The nanobody covered a mostly helical face of the zinc uptake regulation protein from Gammaproteobacteria, along with a loop and nearby strands. This surface mixed tyrosines, prolines and leucines with charged side chains.

Target sequence: MAKQDQEKILSQAKKICQARNVRLTPQREEVLRLIAAQPCSISAYDLLDLLRISEPQAKPPTIYRGLEFLLEQGFIHKIESTNSYVICHHFEDPKHTSVMLICDSCGSVRRK

Starting nanobody: EVQLVESGGGLVQAGGSLRLSCVASGIISELSFMAWYRQPPGNERDWVATIHKSSTEYADSVKGRFTVSRDNAKNTLYLQMNSLEPEDTATYYCWDEGHMIWGQGTLVTVSS

The predicted pose of the binder on its target:
């Protein structure tokens, strides 16, 4: 995902969190940034490995509490078949109904 | 709908052992983090242990005394607790990352 698209996603998430009166803490933001940086979906375990590059002492609760928050806010989707997570590119549009499409080359999910 | 049910809690003397079980009513993904948390009386829920496939991690306070394991054929997560201390007194909760669900908890009381 292009760097400009990642910044747009983060900026939109901050705006939505402010409107909802919930906190996008630095740690929650970093988890979202890491997911947004992936070309495809990513598992919680692989995400923890990435987080540990900058936060070597991160423990499993750090990731799954972040994932829980991001799912609750609708910023990411869980792909049940692969137990992995992807960015929701339409989380600012509550009327949008999505259909999950899996990318042939990397298992990424695209919404209609 | 998957539900988690913990069991095996009870009253035990300091230095004793208990084995907790968490049975899922449905299929739990082998790729899911599963975890034990505990909530001491009047306190917040604290992370205890996590298992993902064969990888395990523990909170420092229980490392060397507690062992988490899972039996995927029985949809069951276990927590073997040895060398129990009064500060281990808590309600113990099972958590499944795959479904983002909690069990109802099982009370462990360790008397001096």
């Amino acid at each position: 995902m292009a760097k400009q698209d990642q910044e747009k996603i983060l900026s939109q998430a901050k705006k939505i969190c402010q409107a909802r009166n919930v906190r996008l803490t630095p740690q929650r933001e970093e988890v979202l940034r890491l997911i947004a940086a992936q070309p495809c979906s990513i598992s919680a375990y692989d995400l923890l490995d990435l987080l540990r590059i900058s936060e070597p002492q991160a423990k499993p609760p750090t990731i799954y509490r972040g994932l829980e928050f991001l799912l609750e806010q609708g910023f990411i989707h869980k792909i049940e078949s692969t137990n992995s997570y992807v960015i929701c590119h339409h989380f600012e549009d509550p009327k949008h109904t999505s259909v999950m499409l899996i990318c042939d080359s990397c298992g990424s999910v695209r919404r209609k | 709908e998957v539900q988690l049910v913990e069991s095996g809690g009870g009253l035990v003397q300091a230095g004793g052992s208990l084995r907790l079980s968490c049975v899922a009513s449905g299929i739990i993904s082998e790729l899911s983090f599963m975890a034990w948390y505990r909530q001491p009386p009047g306190n917040e829920r604290d992370w205890v242990a996590t298992i993902h496939k064969s990888s395990t991690e523990y909170a420092d306070s229980v490392k060397g005394r507690f062992t988490v394991s899972r039996d995927n054929a029985k949809n069951t997560l276990y927590l073997q607790m040895n060398s129990l201390e009064p500060e281990d007194t808590a309600t113990y909760y099972c958590w499944d990352e795959g479904h983002m669900i909690w069990g109802q908890g099982t009370l462990v009381t360790v008397s001096s």

All structures were computed, and so was every verdict on whether a change helped, hurt or preserved binding; nothing was measured. Numbering ran sequentially along each chain, without an antibody scheme, and every substitution was in the binder.

In the starting model, the binder's F33, Y37 and W95 met target Y64, and its W47 lay against target K59, P60 and P61. CDR2 reached target Y45 and R52, while CDR3 ran along target K78, N83 and Y85. This design was the first running best.

The first mutant combined S32R, F33R and G98S, and the predicted effect was strongly negative. Binder F33 had rested against target A44, Y45 and Y64, and the mutant could not be placed reliably. Arginine probably suited that aromatic patch poorly, though the other substitutions may have contributed.

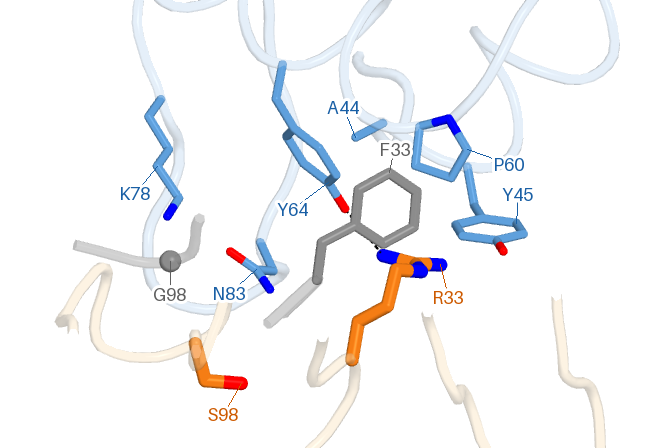
F33R and G98S near target A44, Y45, Y64 and K78, with old side chains gray, new ones orange and target residues blue. Dashes in these pictures mark polar contacts in a single prediction; the text follows the consensus of the predictions, so the two can differ.

E57G, alone in CDR2, ranked far lower. The glutamate had formed a salt bridge with target R52 and leaned on target P60. Glycine could do neither, and no dependable binding mode emerged, suggesting that this side chain anchored the loop.

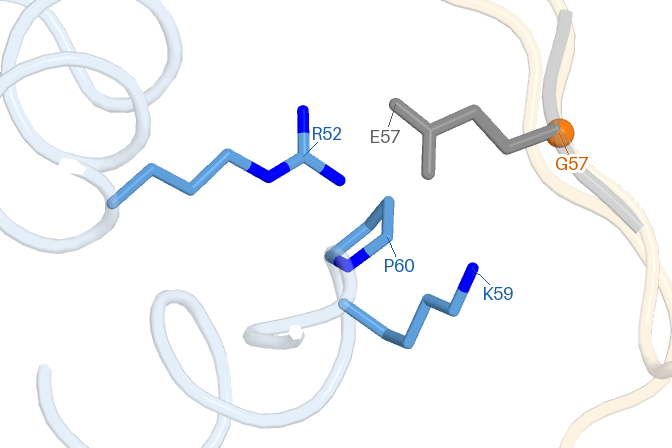
E57G laid onto the earlier pose, beside target R52, K59 and P60.

S55A left the ranking essentially unchanged. The CDR2 serine had only grazed target Y45, while alanine sat more fully against the ring. The closer contact brought no evident benefit, and the serine stayed.

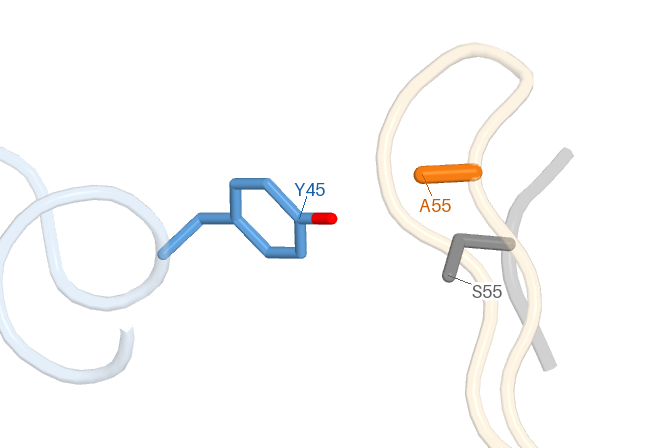
S55A beside target Y45.

S32A gave a predicted gain and became the running best. Both serine and alanine at this CDR1 position merely brushed target N83, so the contacts did not explain the improvement.

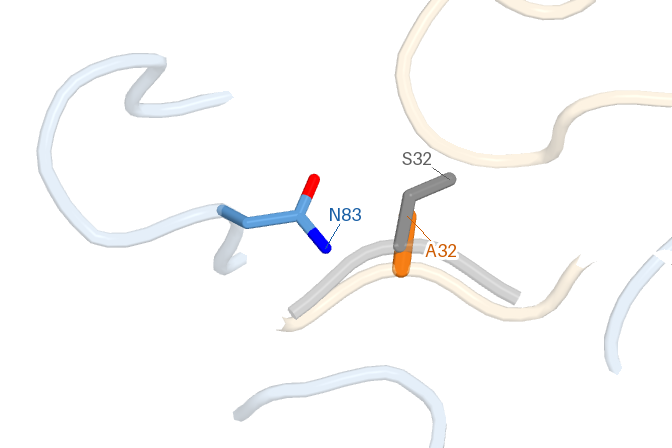
S32A beside target N83.

F33S, E57R and Y58H together produced a large predicted loss. Serine removed the ring that met target Y45 and Y64, and arginine put a positive charge opposite target R52. Either could have accounted for the uncertain placement; binder Y58 had made no lasting contact.

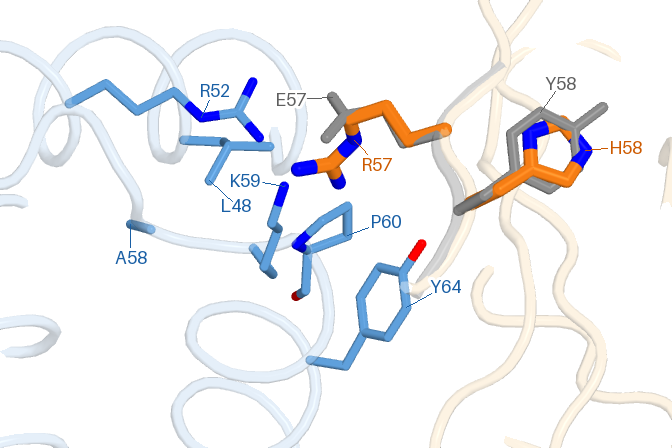
E57R and Y58H laid onto the earlier pose, near target R52, K59 and P60.

The mutant carrying S29R, F33M, E97N and G98R ranked far lower. In CDR3, E97 had made a salt bridge with target K78 and hydrogen bonds with target N83 and Y85. Removing its charge and adding a neighbouring arginine may have disfavored the approach to that lysine, but the F33 ring was gone too, and no trustworthy complex was available to separate the effects.

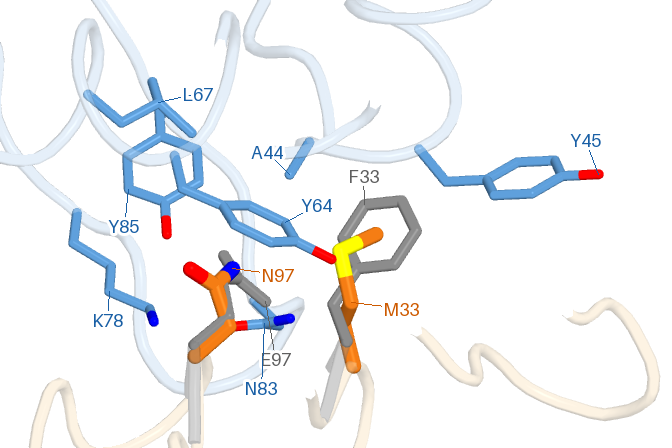
E97N and F33M laid onto the earlier pose, among target Y45, Y64, K78, N83 and Y85.

For A32N, E57I and Y58E, the predicted effect was strongly negative. Isoleucine could not pair with target R52, and a glutamate one position along evidently did not compensate. The binder again lacked a settled position.

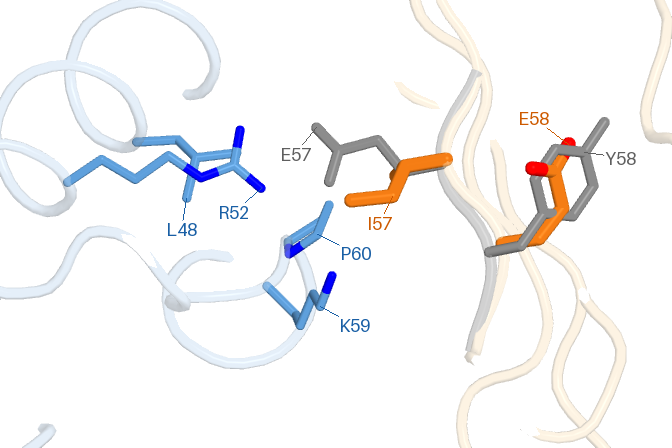
E57I and Y58E laid onto the earlier pose, near target L48, R52 and P60.

A32L with E57D and G98Y brought a large predicted loss. Aspartate kept the negative charge but may have been too short to reach target R52. The model was too uncertain to confirm this, and the bulkier residues at binder positions 32 and 98 were also possible causes.

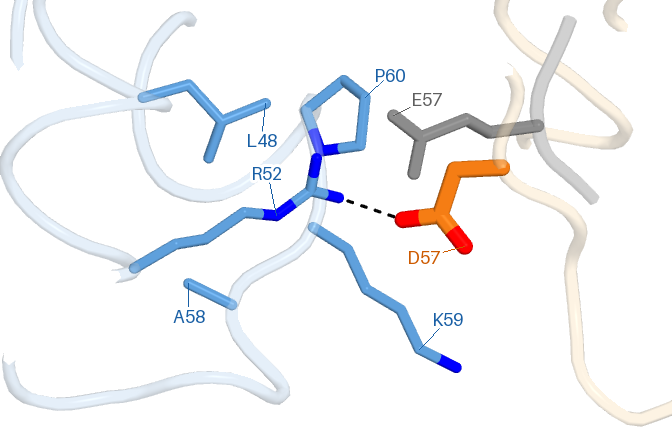
E57D near target R52, K59 and P60.

L31N, G98Q and M100F ranked higher and were all carried forward. In CDR3, Q98 kept the backbone hydrogen bond to target K78 and added contact with target N83. M100 had touched only target Y85 in the preceding model, whereas F100 also reached target E68 and L71, plausibly because a broad ring covered that patch better. In CDR1, N31 lost the backbone hydrogen bond that L31 had made to target N83. The salt bridge from binder E97 to target K78 disappeared, as did the close approach of like charges between binder K63 and target K59. No substitution could be credited individually.

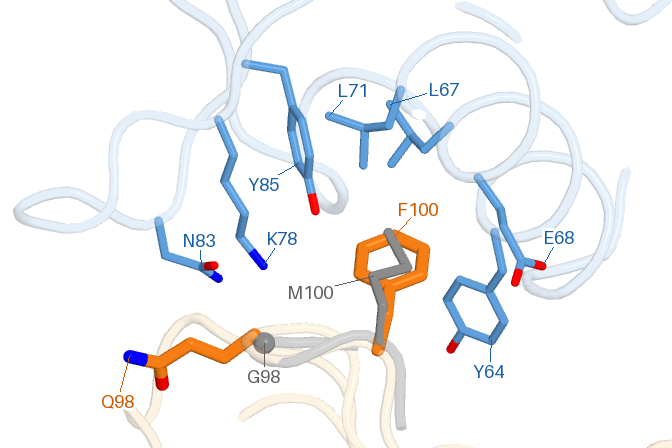
M100F and G98Q among target E68, L71, K78, N83 and Y85.

N31S, T50K, E57D and E97H gave a steep predicted loss, with no credible docking. In the running best, T50 of CDR2 touched target P60 and hydrogen bonded to target Y64, a setting that probably had little room for lysine. The mutant also altered the glutamates facing target R52 and target N83 and Y85.

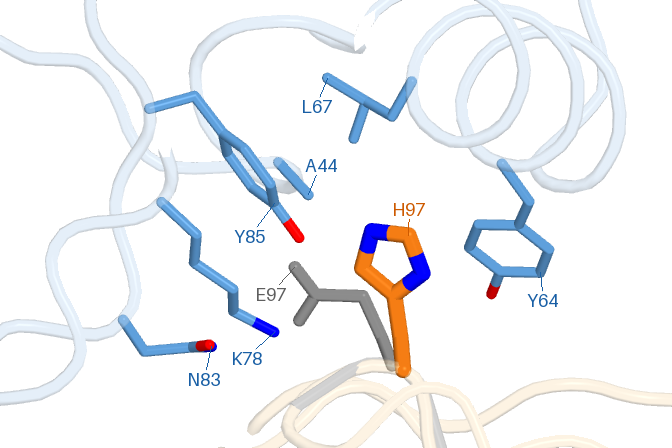
E97H laid onto the earlier pose, near target K78, N83 and Y85.

The triple tyrosine mutant F33Y, T50Y and H52Y ranked far lower. Binder Y33 and Y52 kept their predecessors' partners, and Y50 spread across target P60, P61 and Y64, but the threonine's hydrogen bond was lost. Binder F100 left target E68, and binder K63 moved back near target K59. The added bulk may have shifted the binder on the helices.

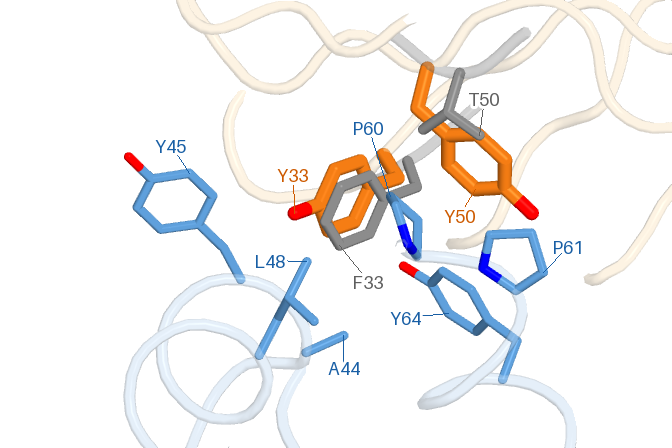
F33Y and T50Y against target Y45, P60, P61 and Y64.

With F33Y, T50L and Q98Y, the predicted effect was again strongly negative. Binder Y33 and Y98 gained hydrogen bonds to the backbone of target Y45 and E80, respectively. However, L50 could only lie against target P60 and Y64, without a hydrogen bond, and binder K63 again approached target K59. The new bonds apparently did not offset these changes.

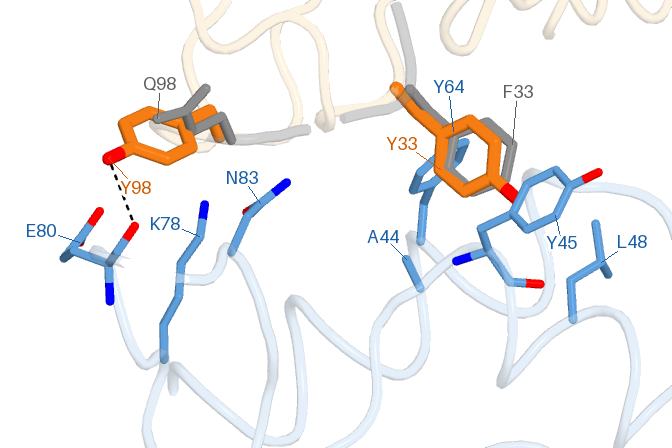
F33Y and Q98Y near target Y45, Y64, K78, E80 and N83.

H52Y, K53R, S54T and H99Y yielded a predicted gain, and this mutant became the running best. Binder Y52 lay against target Y45 as histidine had, perhaps offering a better aromatic match. Binder positions 53 and 54 still made no persistent contact, and position 99 still only skimmed target K78, so the contacts left the gain unexplained. H52Y was at least tolerable when binder F33 and T50 were retained.

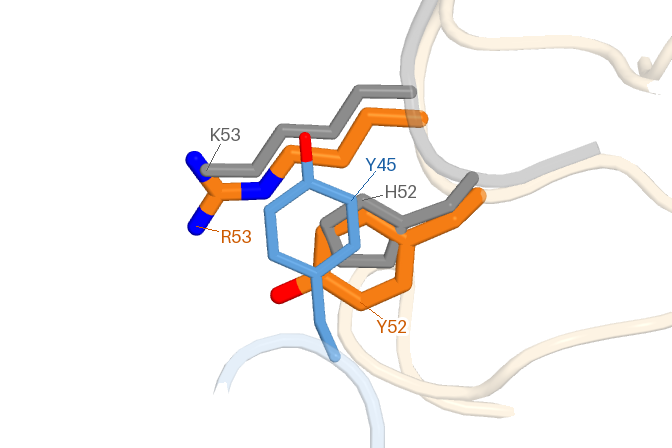
H52Y and K53R near target Y45.

F33A, Q98E and F100E ranked lower. Binder A33 kept contact with target Y64 but no longer reached target A44 or Y45. E98 preserved the backbone bond to target K78, and E100 traded contact with target E68 and L71 for a salt bridge to that lysine. Binder T50 lost its hydrogen bond to target Y64 while E97 gained one, and binder N31 and E97 lost bonds they had made to target N83 in the running best. The new ion pair seemed a poor exchange for the aromatic packing.

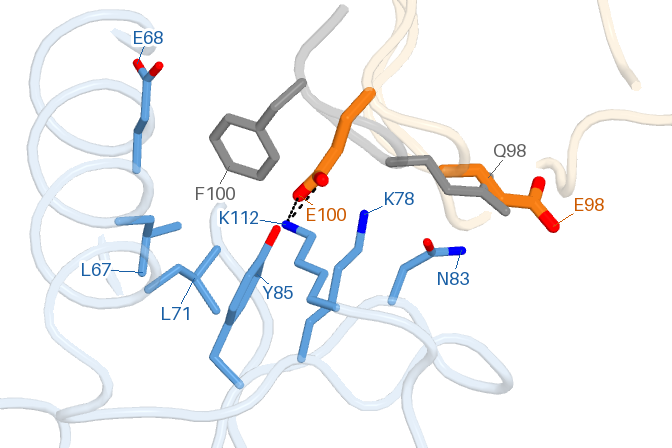
F100E and Q98E near target E68, L71, K78 and N83.

A large predicted loss followed F33Y, E57L and F100H. Leucine removed the charge that paired with target R52, and histidine offered target L71 a more polar ring. No reliable complex was obtained, as with every earlier replacement of binder E57.

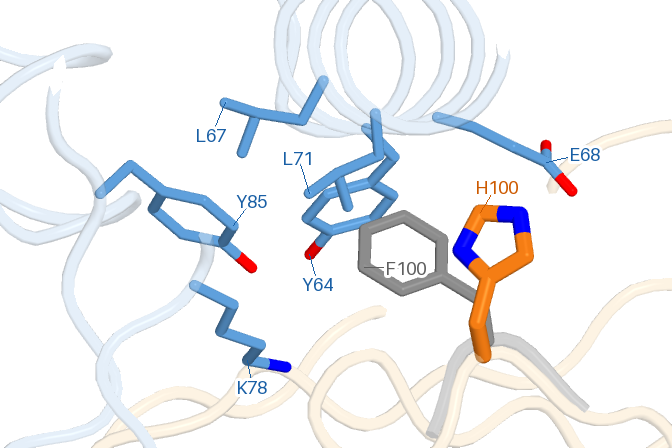
F100H laid onto the earlier pose, near target E68, L71 and Y85.

N31K, T50H, Y52F and E57D ranked far lower. The mutant enlarged the residue that hydrogen bonded to target Y64 and shortened the one that paired with target R52. Its placement was ambiguous, so little could be learned about lysine near target N83 or phenylalanine against target Y45.

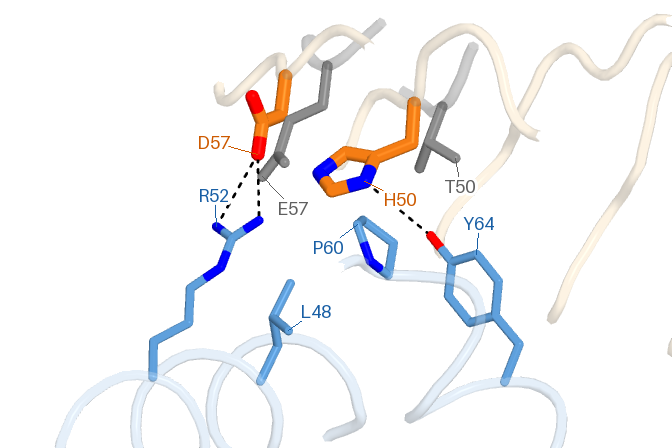
T50H and E57D near target R52, P60 and Y64.

The predicted effect of F33Y, A35F and F100L was negative. In CDR1, A35 had just grazed target Y64, whereas F35 pressed against target P60 and P61. Binder Y33 exchanged target Y64 for P60, and binder T50 lost its hydrogen bond, suggesting crowding. L100 made only glancing contacts where phenylalanine had rested on target E68 and L71.

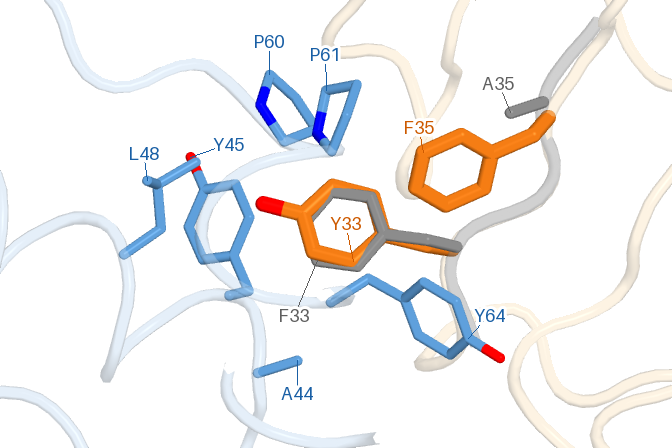
F33Y and A35F among target Y45, P60, P61 and Y64.

A32L, A35E, Y52M and S55V resulted in a large predicted loss. Glutamate introduced a charge close to the ring of target Y64, and methionine removed the aromatic partner of target Y45. Both were plausible causes, but the model gave no dependable contacts to check them against.

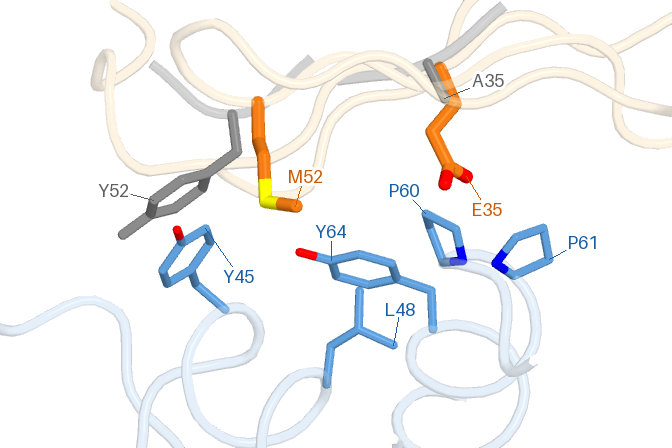
Y52M and A35E near target Y45, P60 and Y64.

The overall best therefore carried L31N, S32A, H52Y, K53R, S54T, G98Q, H99Y and M100F. It ranked far higher than the start, and its predicted interface was moderately confident.

Best design: EVQLVESGGGLVQAGGSLRLSCVASGIISENAFMAWYRQPPGNERDWVATIYRTSTEYADSVKGRFTVSRDNAKNTLYLQMNSLEPEDTATYYCWDEQYFIWGQGTLVTVSS

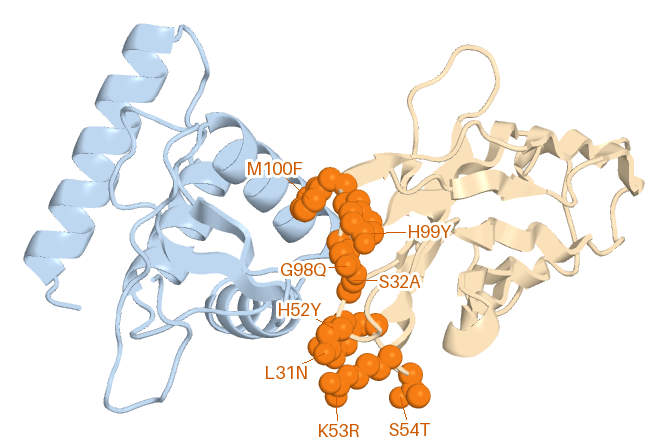
The whole final complex, with the target pale blue, the binder pale orange and side chains that differ from the start as orange spheres.

Overall, the predictions favored aromatic cover for the target's helical face: binder F33 against target A44, Y45 and Y64, binder Y52 against target Y45, and binder F100 against target E68 and L71. Binder W47 and W95, never varied, covered the target's prolines and Y64. Among the polar contacts, the clearest preference was for glutamate at binder position 57, paired with target R52. The best design also kept a small hydroxyl side chain at binder position 50 for target Y64, binder E97 for hydrogen bonds to target N83 and Y85, and CDR3 backbone bonds to target K78. Away from these contacts, alanine was favored over serine at binder position 32.

The predictions argued against removing binder E57, replacing F33 even with tyrosine, enlarging positions 35 or 50, and giving up the phenylalanine at position 100. Only the first of these was tested alone, so the others remained inferences from combined substitutions. Extra hydrogen bonds or salt bridges did not rescue mutants that disturbed this central arrangement.